The starting design was a nanobody directed against the transmembrane regulatory protein ToxS from Photobacterium. It sat across a set of target strands and their adjoining loops, engaging them mainly through CDR2 and CDR3. All structures were modelled, and every gain, loss or lack of change in binding described here is a computed estimate rather than a measurement. Residues are numbered sequentially along each chain, without an antibody numbering scheme.

Target sequence: MSVKTKHSHFSVFCKQYWAFIVLALSTSFSAWLYFSSDYKQEQLLMSREWQSMSVSRIEAMQLEQLGMLRRVEQSSHVVYLPNKTYSRITLLKLFSESEQPLTLHISESGKWDISGGYLLTEPLEFKDITSGQNKDFQSHHLAIVKQVFRMDAQQSRRIDIINKKSLLLTSLTYGSSILYSL

Starting nanobody sequence: DVQLVESGGGLVQAGGSLRVSCAASGRTLSDYTVGWFRQAPGKEREFVAAIYVRFNIKYYADSVKGRFTISRDSAKNTVYLQMNSLKPEDTAVYYCAAYPLASPGNPYYDEDYDYWGQGTQVTVSS

Backbone model:
Amino acid sequence: MSVKTKHSHFSVFCKQYWAFIVLALSTSFSAWLYFSSDYKQEQLLMSREWQSMSVSRIEAMQLEQLGMLRRVEQSSHVVYLPNKTYSRITLLKLFSESEQPLTLHISESGKWDISGGYLLTEPLEFKDITSGQNKDFQSHHLAIVKQVFRMDAQQSRRIDIINKKSLLLTSLTYGSSILYSL
Amino acid sequence: DVQLVESGGGLVQAGGSLRVSCAASGRTLSDYTVGWFRQAPGKEREFVAAIYVRFNIKYYADSVKGRFTISRDSAKNTVYLQMNSLKPEDTAVYYCAAYPLASPGNPYYDEDYDYWGQGTQVTVSS
């Protein structure tokens, strides 16, 4: 009697609580995986200085209001700082009908964050650092740079880790780019 | 705040070489842009060279390009300016300056630099 009753109550107790216990463990494990993923991506992003390179030809035709650009070559160095700011130095080479490319050096800063596997950036300030020229020359070049960077800046990009020294950033508008670390 | 101390100035004959140093304390220079400026008596302060320490990206004034080399030593938290083929026109007080990487600036403009050393005298005799 008591042994059968004890097994009967124990069996009902296991049936009632086991499903809730499994649900709680599964939910906790899923939450742990979710938060751990963003944290790992943040740590990797901050751990290194990153570089990127790109060449664009079709976009130069779409920017005809800025002149007759045929090709834009972009090379960047970027660091993502623990205070959630980033600093980027970009070399732009603008190829037109002339044989001499226009070379610009651009300093950029802004805010960054990672949310749900996406890198979010908000550029706050750009400076033309090509030379010590006065503001009138810098203002003209900066207008061209802002238009080019508007196509790449202020975007949500998915981060995919390729390996310890390579990241893939994917945008719906501009496709994918790769960040390399040396 | 970062504190900058220049050293290595002195007297040298024309055609000679001299290395000046900018040692930092308080913060690592890898988070800064470091520049060298010089001021001769009766003249305005002028840009000489700058380095984005983190990226090792370097800029030079046209008057010193090919003769001066800016470099970094992360272990000593120090930036160097190696001055070769010195001319009497290079005689000036040389100042080290820095501004944070997180605050974009133009490395050619002295007004964009937040922190300054007291300077070191370099004299080139003919």

In CDR2, Phe55 lay against target Glu49, His77, Val78, Val79 and Ile89. Its neighbours Tyr52 and Ile57 also met Ile89, and Arg54 formed a salt bridge with target Glu49. CDR3 ran from target Ser87 past Ser109 and Glu125 to the stretch from Asp128 to Gln133, and its Asp112 paired with target Lys127. This design was the first reference, the best design so far on which each mutant was built and against which it was compared.

## Mutant 1: Ala102Phe

Ala102Phe enlarged a CDR3 residue that only grazed target Leu81, Thr85 and Ser109. Predicted affinity was lower, and the reference was kept. The mutant could not be placed reliably on the target, so no contacts explain the loss. The ring may have been hard to accommodate with the surrounding loops as they then stood.

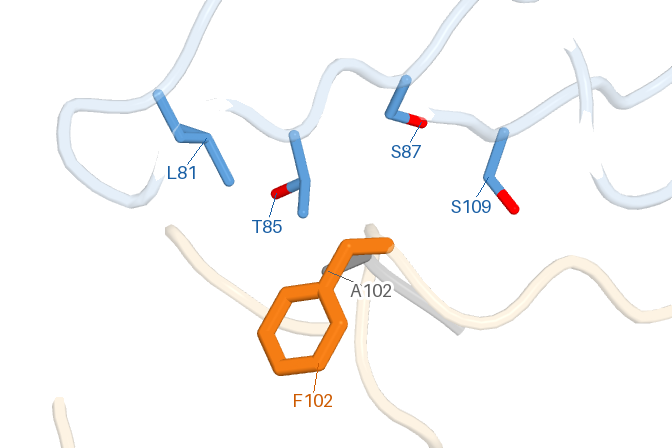
Ala102Phe beside target Leu81, Thr85, Ser87 and Ser109, with the old side chain in gray, the new one in orange and target residues in blue. Only one of the repeated predictions is pictured each time, with dashes for its possible hydrogen bonds; a bond that most other predictions lack is treated as absent in the text.

## Mutant 2: Leu101Trp/Ala102Gly/Tyr108Trp/Tyr109His

Leu101Trp/Ala102Gly/Tyr108Trp/Tyr109His altered both ends of the CDR3 contact surface. Leu101 had made a backbone hydrogen bond to target Ser87, next to the lightly engaged Ala102. Both tyrosines had rested on target Gly132, with Tyr108 also reaching Ser131 and Tyr109 hydrogen bonding to the Gln133 backbone.

The mutant was predicted to bind much more weakly and was discarded. Its position on the target was uncertain. Bulky tryptophans and a flexible glycine could each have disturbed the loop, but their effects could not be separated.

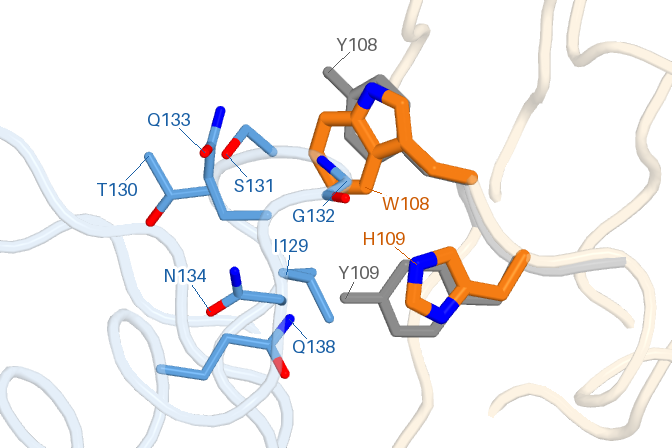
Tyr108Trp and Tyr109His, laid onto the earlier design's pose, near target Ile129 to Asn134 and Gln138.

## Mutant 3: Arg54Gly/Tyr108Phe

Arg54Gly/Tyr108Phe removed the side chain that paired with target Glu49 and took the hydroxyl from the ring lying on target Ser131 and Gly132. Predicted binding was sharply reduced, leaving the reference in place. No dependable model of the complex emerged. Losing the long arginine side chain from CDR2 was a plausible cause, although the tyrosine hydroxyl may also have mattered.

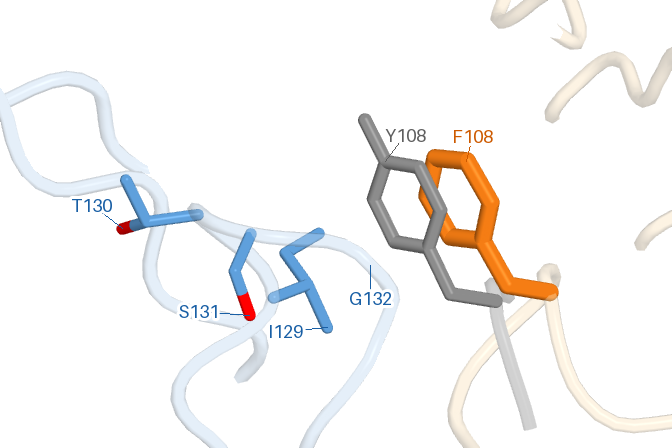
Tyr108Phe with target Ile129, Thr130, Ser131 and Gly132.

## Mutant 4: Leu101Met

Leu101Met exchanged a branched hydrophobic side chain for an unbranched one, at a residue whose backbone hydrogen bonded to target Ser87. Predicted binding was essentially unchanged, and leucine was retained. Met101 preserved the hydrogen bond and added some packing against Ser87. A main-chain bond needs no particular side chain, which probably explains why a residue of similar size and character was tolerated.

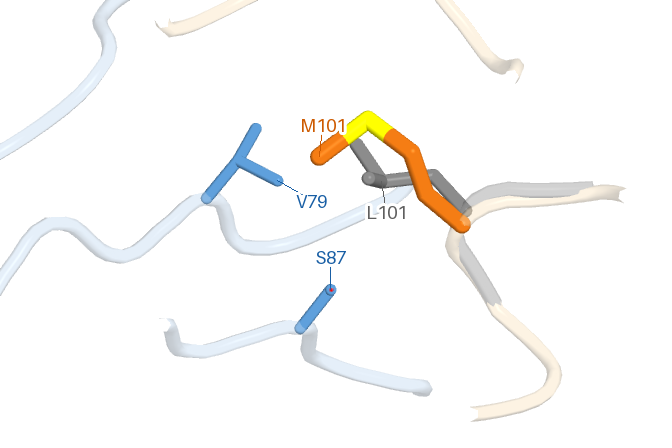
Leu101Met next to target Val79 and Ser87.

## Mutant 5: Pro104Ala

Pro104Ala replaced a CDR3 proline that rested against target Ser109 and Glu125. Predicted affinity was higher, and this mutant became the reference.

Ala104 contacted target Glu108 and Glu125 and made a backbone hydrogen bond to Lys127. Nearby, binder Ala102 gained a backbone hydrogen bond to target Ser109. Proline restricts the main chain and has no amide hydrogen to donate, so its removal probably let the loop settle against the target strands.

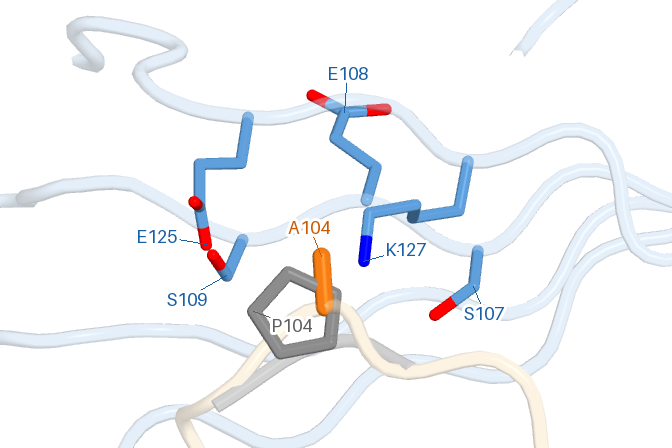
Pro104Ala among target Ser107, Glu108, Ser109, Glu125 and Lys127.

## Mutant 6: Tyr52His/Tyr59His/Leu101Ser/Ser103Asn

Tyr52His/Tyr59His/Leu101Ser/Ser103Asn changed two residues in each of CDR2 and CDR3. On the target, Tyr52 had covered Ile89 and Ile129, Tyr59 had met His105, Leu101 had both touched and hydrogen bonded to Ser87, and Ser103 had brushed Ser109.

A large drop in predicted affinity followed, and none of the mutations was kept. The binding arrangement could not be resolved. Smaller, more polar residues at 52 and 101 may have given up useful nonpolar contact, but no mutation was tested alone.

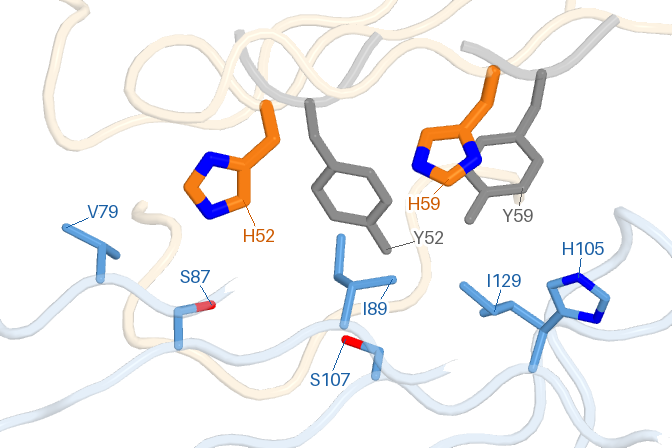
Tyr52His and Tyr59His with target Val79, Ser87, Ile89, His105, Ser107 and Ile129.

## Mutant 7: Phe55Tyr/Leu101Asp

Phe55Tyr/Leu101Asp added a hydroxyl to the ring lying on target Glu49, His77, Val78, Val79 and Ile89, and put a negative charge at the residue facing target Ser87. This pair was predicted to bind far more weakly and was dropped. The model gave no trustworthy placement. Burying a hydroxyl or a carboxylate without a partner is costly, and either could have been responsible.

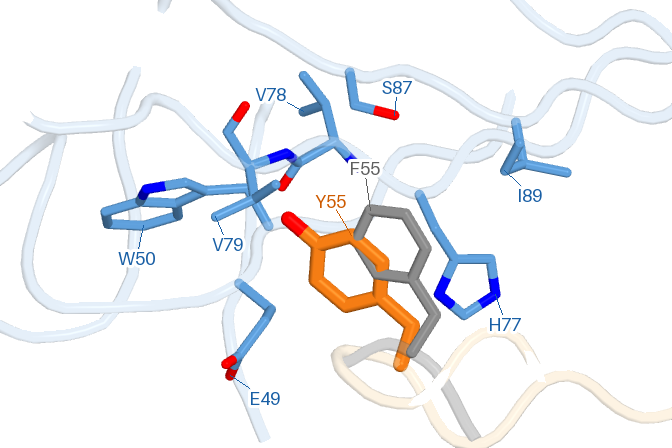
Phe55Tyr, laid onto the earlier design's pose, with target Glu49, Trp50, His77, Val78, Val79, Ser87 and Ile89.

## Mutant 8: Asp31Asn/Thr33Ala/Phe55Met/Ala102Phe

Asp31Asn/Thr33Ala/Phe55Met/Ala102Phe spanned all three CDRs. Asp31 had made only glancing contact with target Leu81, and Thr33 had no stable partner on the target. Phe55 had occupied the patch around target Val79 and Ile89, while the Ala102 backbone had bonded to target Ser109. Predicted binding was improved, and all four mutations passed into the new reference.

Asn31 settled against target Leu81. Met55 kept target His77, Val79 and Ile89 but lost Glu49 and Val78, and Phe102 lay on target Thr85 while preserving the Ser109 bond. The backbones of binder Ala104 and Gly105 gained hydrogen bonds to target Ser109 and Ser107, respectively. Binder Arg54 traded its salt bridge for a hydrogen bond to the target Met46 backbone, Tyr52 left target Ile129, and Leu101 lost its packing against target Ser87.

The gain could not be assigned to one mutation. Since Ala102Phe alone had lowered predicted affinity in the starting design, its effect apparently depended on context, perhaps the earlier removal of Pro104 or the accompanying changes.

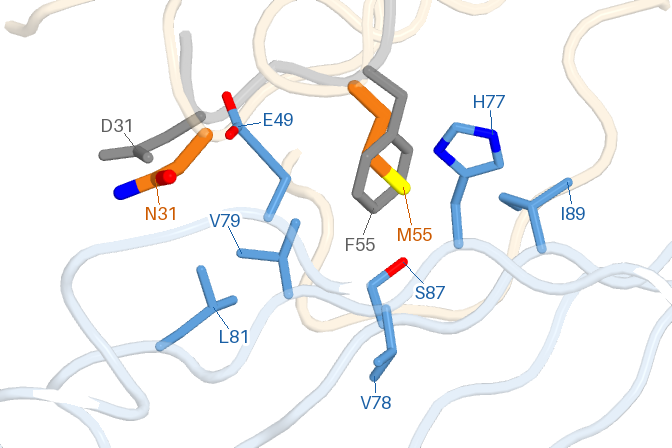
Phe55Met and Asp31Asn with target Glu49, His77, Val78, Val79, Leu81, Ser87 and Ile89.

## Mutant 9: Met55Phe/Tyr99Phe

Met55Phe/Tyr99Phe returned a ring to the position where methionine touched target His77, Val79 and Ile89, and removed a hydroxyl from a CDR3 residue with no lasting target contact. The mutant was predicted to bind more tightly and replaced the reference.

Phe55 recovered target Glu49 and Val78, while Phe99 remained out of steady contact. Binder Tyr52 regained target Ile129, and Tyr59 both touched and hydrogen bonded to target His105. In exchange, binder Arg54 lost its bond to target Met46, and Ala104 lost target Glu108 and its bond to Ser109. Fuller coverage by the flat ring was the likelier source of the gain, although an indirect contribution from Phe99 could not be excluded.

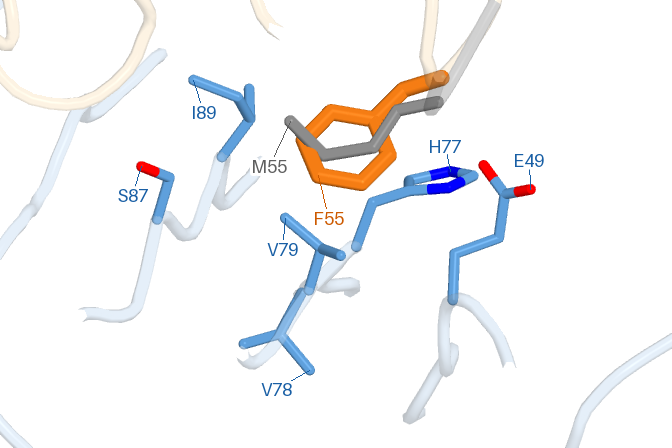
Met55Phe against target Glu49, His77, Val78, Val79, Ser87 and Ile89.

## Mutant 10: Asn31Phe/Phe102Ser/Gly105Tyr/Asn106Asp

Asn31Phe/Phe102Ser/Gly105Tyr/Asn106Asp altered one CDR1 residue and three in CDR3. Asn31 had touched target Leu81, and Phe102 had covered target Thr85, Ser109 and Gly110, with a backbone bond to Ser109. Gly105 had skimmed target Ser107, Lys127 and Ile129, while Asn106 had leaned on Ile129 and bonded to the Asp128 backbone. Predicted affinity was much lower, so the reference stood.

Phe31 still met target Leu81, but Ser102, Tyr105 and Asp106 made only marginal contact, and the hydrogen bonds from 102 and 106 were gone. Binder Tyr59 gained target Ile129, and Leu101 swapped packing against target Ser87 for a backbone bond to it. The loss probably reflected a loosened CDR3. Serine cannot cover the surface a ring does, and aspartate lacks the side-chain hydrogen bond donor of asparagine.

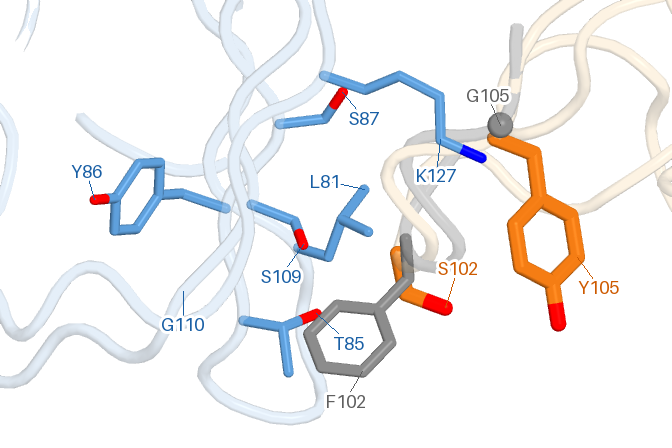
Phe102Ser and Gly105Tyr with target Leu81, Thr85, Tyr86, Ser87, Ser109, Gly110 and Lys127.

## Mutant 11: Tyr52Lys/Arg54Lys

Tyr52Lys/Arg54Lys placed lysines where Tyr52 had bridged target Ile89 and Ile129 and Arg54 had lain along target Glu49 and Val79. Predicted binding was greatly reduced, and both original residues were kept. The complex could not be modelled with confidence. A charged amine would be a poor substitute for a ring between two isoleucines, though the change at 54 may have contributed as well.

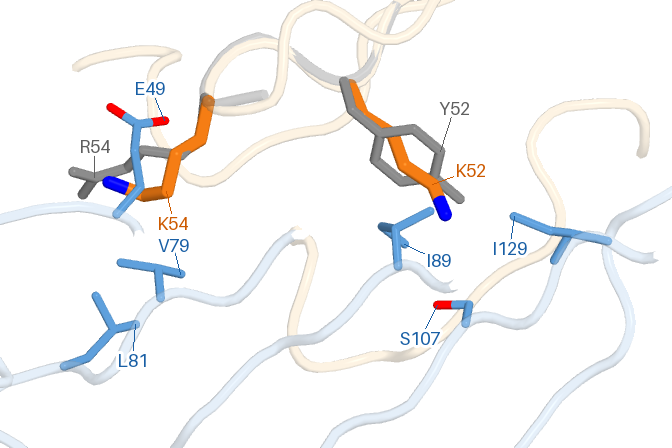
Tyr52Lys and Arg54Lys, laid onto the earlier design's pose, with target Glu49, Val79, Leu81, Ile89, Ser107 and Ile129.

## Mutant 12: Phe55Leu/Gly105Asn/Asn106Ser/Tyr108Phe

Phe55Leu/Gly105Asn/Asn106Ser/Tyr108Phe combined an aliphatic replacement for the ring on the target Val79 and Ile89 patch with three CDR3 mutations. Gly105 had sat loosely by target Ser107, Lys127 and Ile129, Asn106 had engaged target Asp128 and Ile129, and Tyr108 had rested on target Ser131.

This combination was predicted to bind much more weakly and was set aside. Without a reliable structure, the cause remained open. Leucine may have covered less of the patch, and serine may have been too short to reach the Asp128 backbone.

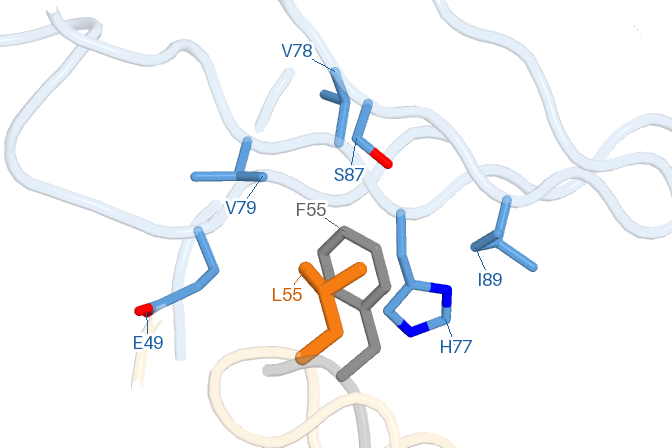
Phe55Leu with target Glu49, His77, Val78, Val79, Ser87 and Ile89.

## Mutant 13: Ala104Ile

Ala104Ile introduced a larger, branched side chain where alanine touched target Ser107 and Glu125. Predicted affinity stayed about level, and alanine was retained. Ile104 kept those contacts and also reached target Glu108, Ser109 and Lys127. These neighbours are polar or charged, so extra hydrocarbon probably earned little. The result suggested that the earlier gain at this position came from removing proline rather than from alanine's small size.

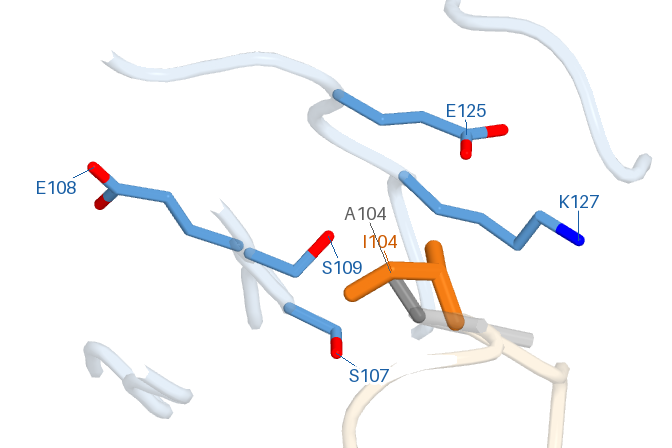
Ala104Ile among target Ser107, Glu108, Ser109, Glu125 and Lys127.

## Mutant 14: Phe55Val

Phe55Val shortened the side chain that spanned target Glu49, His77, Val78, Val79 and Ile89. Predicted affinity was far lower, and phenylalanine stayed.

Val55 reached only Glu49 and His77, abandoning the nonpolar part of the patch. Binder Phe102 also lost its packing against target Ser109 and Gly110. New contacts between binder Tyr59 and target Ile129, and a salt bridge from binder Glu111 to target Lys135, did not compensate. This single mutation suggested that position 55 needed reach as well as hydrophobicity, and that it helped to seat CDR3.

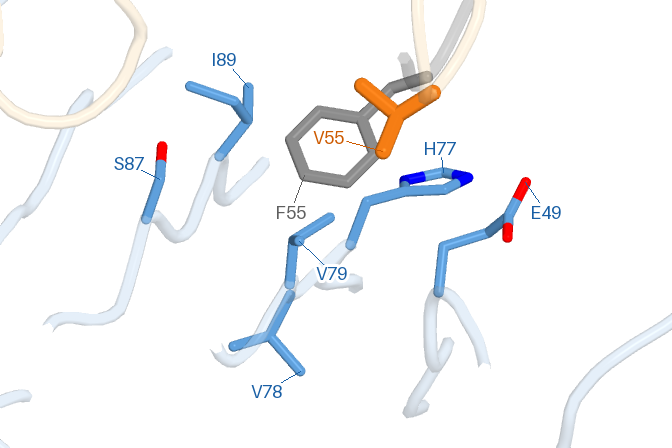
Phe55Val with target Glu49, His77, Val78, Val79, Ser87 and Ile89.

## Mutant 15: Phe102Tyr

Phe102Tyr added a hydroxyl to the ring lying over target Thr85, Ser109 and Gly110. Predicted binding was reduced, and the mutation was not adopted. Tyr102 kept the backbone hydrogen bond to Ser109 but lost the packing against all three residues. The hydroxyl probably found neither room nor a partner, displacing the ring.

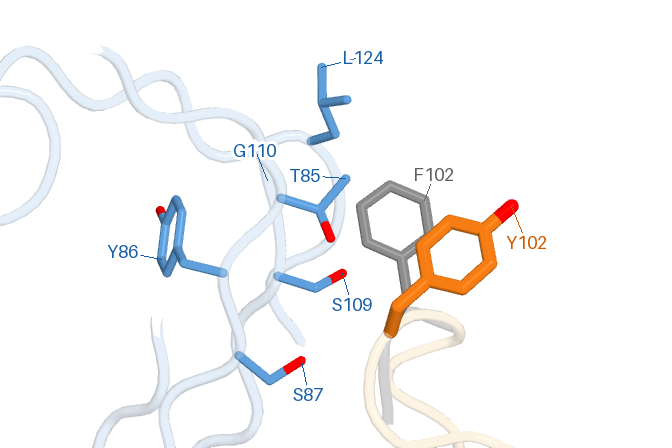
Phe102Tyr with target Thr85, Tyr86, Ser87, Ser109, Gly110 and Leu124.

## Final design and the target's preferences

The best design was mutant 9, which differed from the start by Asp31Asn/Thr33Ala/Tyr99Phe/Ala102Phe/Pro104Ala. It was predicted to bind far more tightly than the starting nanobody, and its interface was modelled with moderate confidence.

Final nanobody sequence: DVQLVESGGGLVQAGGSLRVSCAASGRTLSNYAVGWFRQAPGKEREFVAAIYVRFNIKYYADSVKGRFTISRDSAKNTVYLQMNSLKPEDTAVYYCAAFPLFSAGNPYYDEDYDYWGQGTQVTVSS

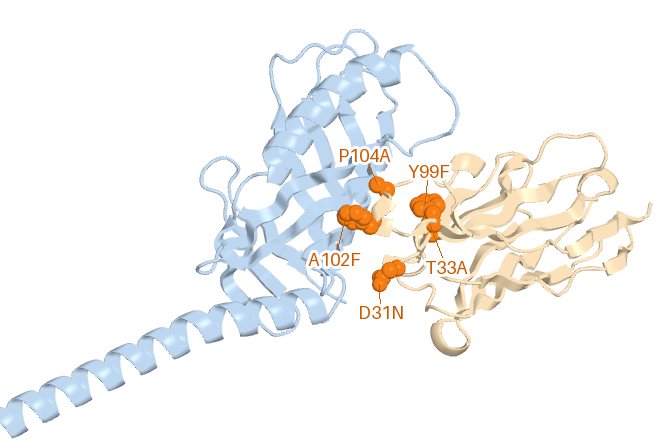
The whole final complex, with the target in pale blue, the binder in pale orange and the side chains that differ from the start as orange spheres.

In CDR2, the predictions favored phenylalanine at 55, covering target His77, Val78, Val79 and Ile89. It was flanked by Tyr52 and Ile57 on target Ile89, Arg54 along target Glu49 and Val79, and Tyr59 at target His105. In CDR3, they favored a non-proline residue at 104, with alanine and isoleucine about equal, and, in the later background, phenylalanine at 102 over target Thr85, Ser109 and Gly110. Leucine or methionine suited position 101 when compared in the starting design. Asn106 bonded to the target Asp128 backbone, Pro107, Tyr108 and Tyr109 followed the target loop beyond it, and Asn31 of CDR1 met target Leu81.

The clearest things to avoid were a short side chain at 55 and a hydroxyl on the ring at 102. The predictions also disfavored polar or charged replacements at 52 and 101 and changes to Arg54, Gly105, Asn106 or Tyr108, although these were seen only in combination. Overall, they favored nonpolar rings matched to their patches and a CDR3 backbone free to hydrogen bond with the target strands.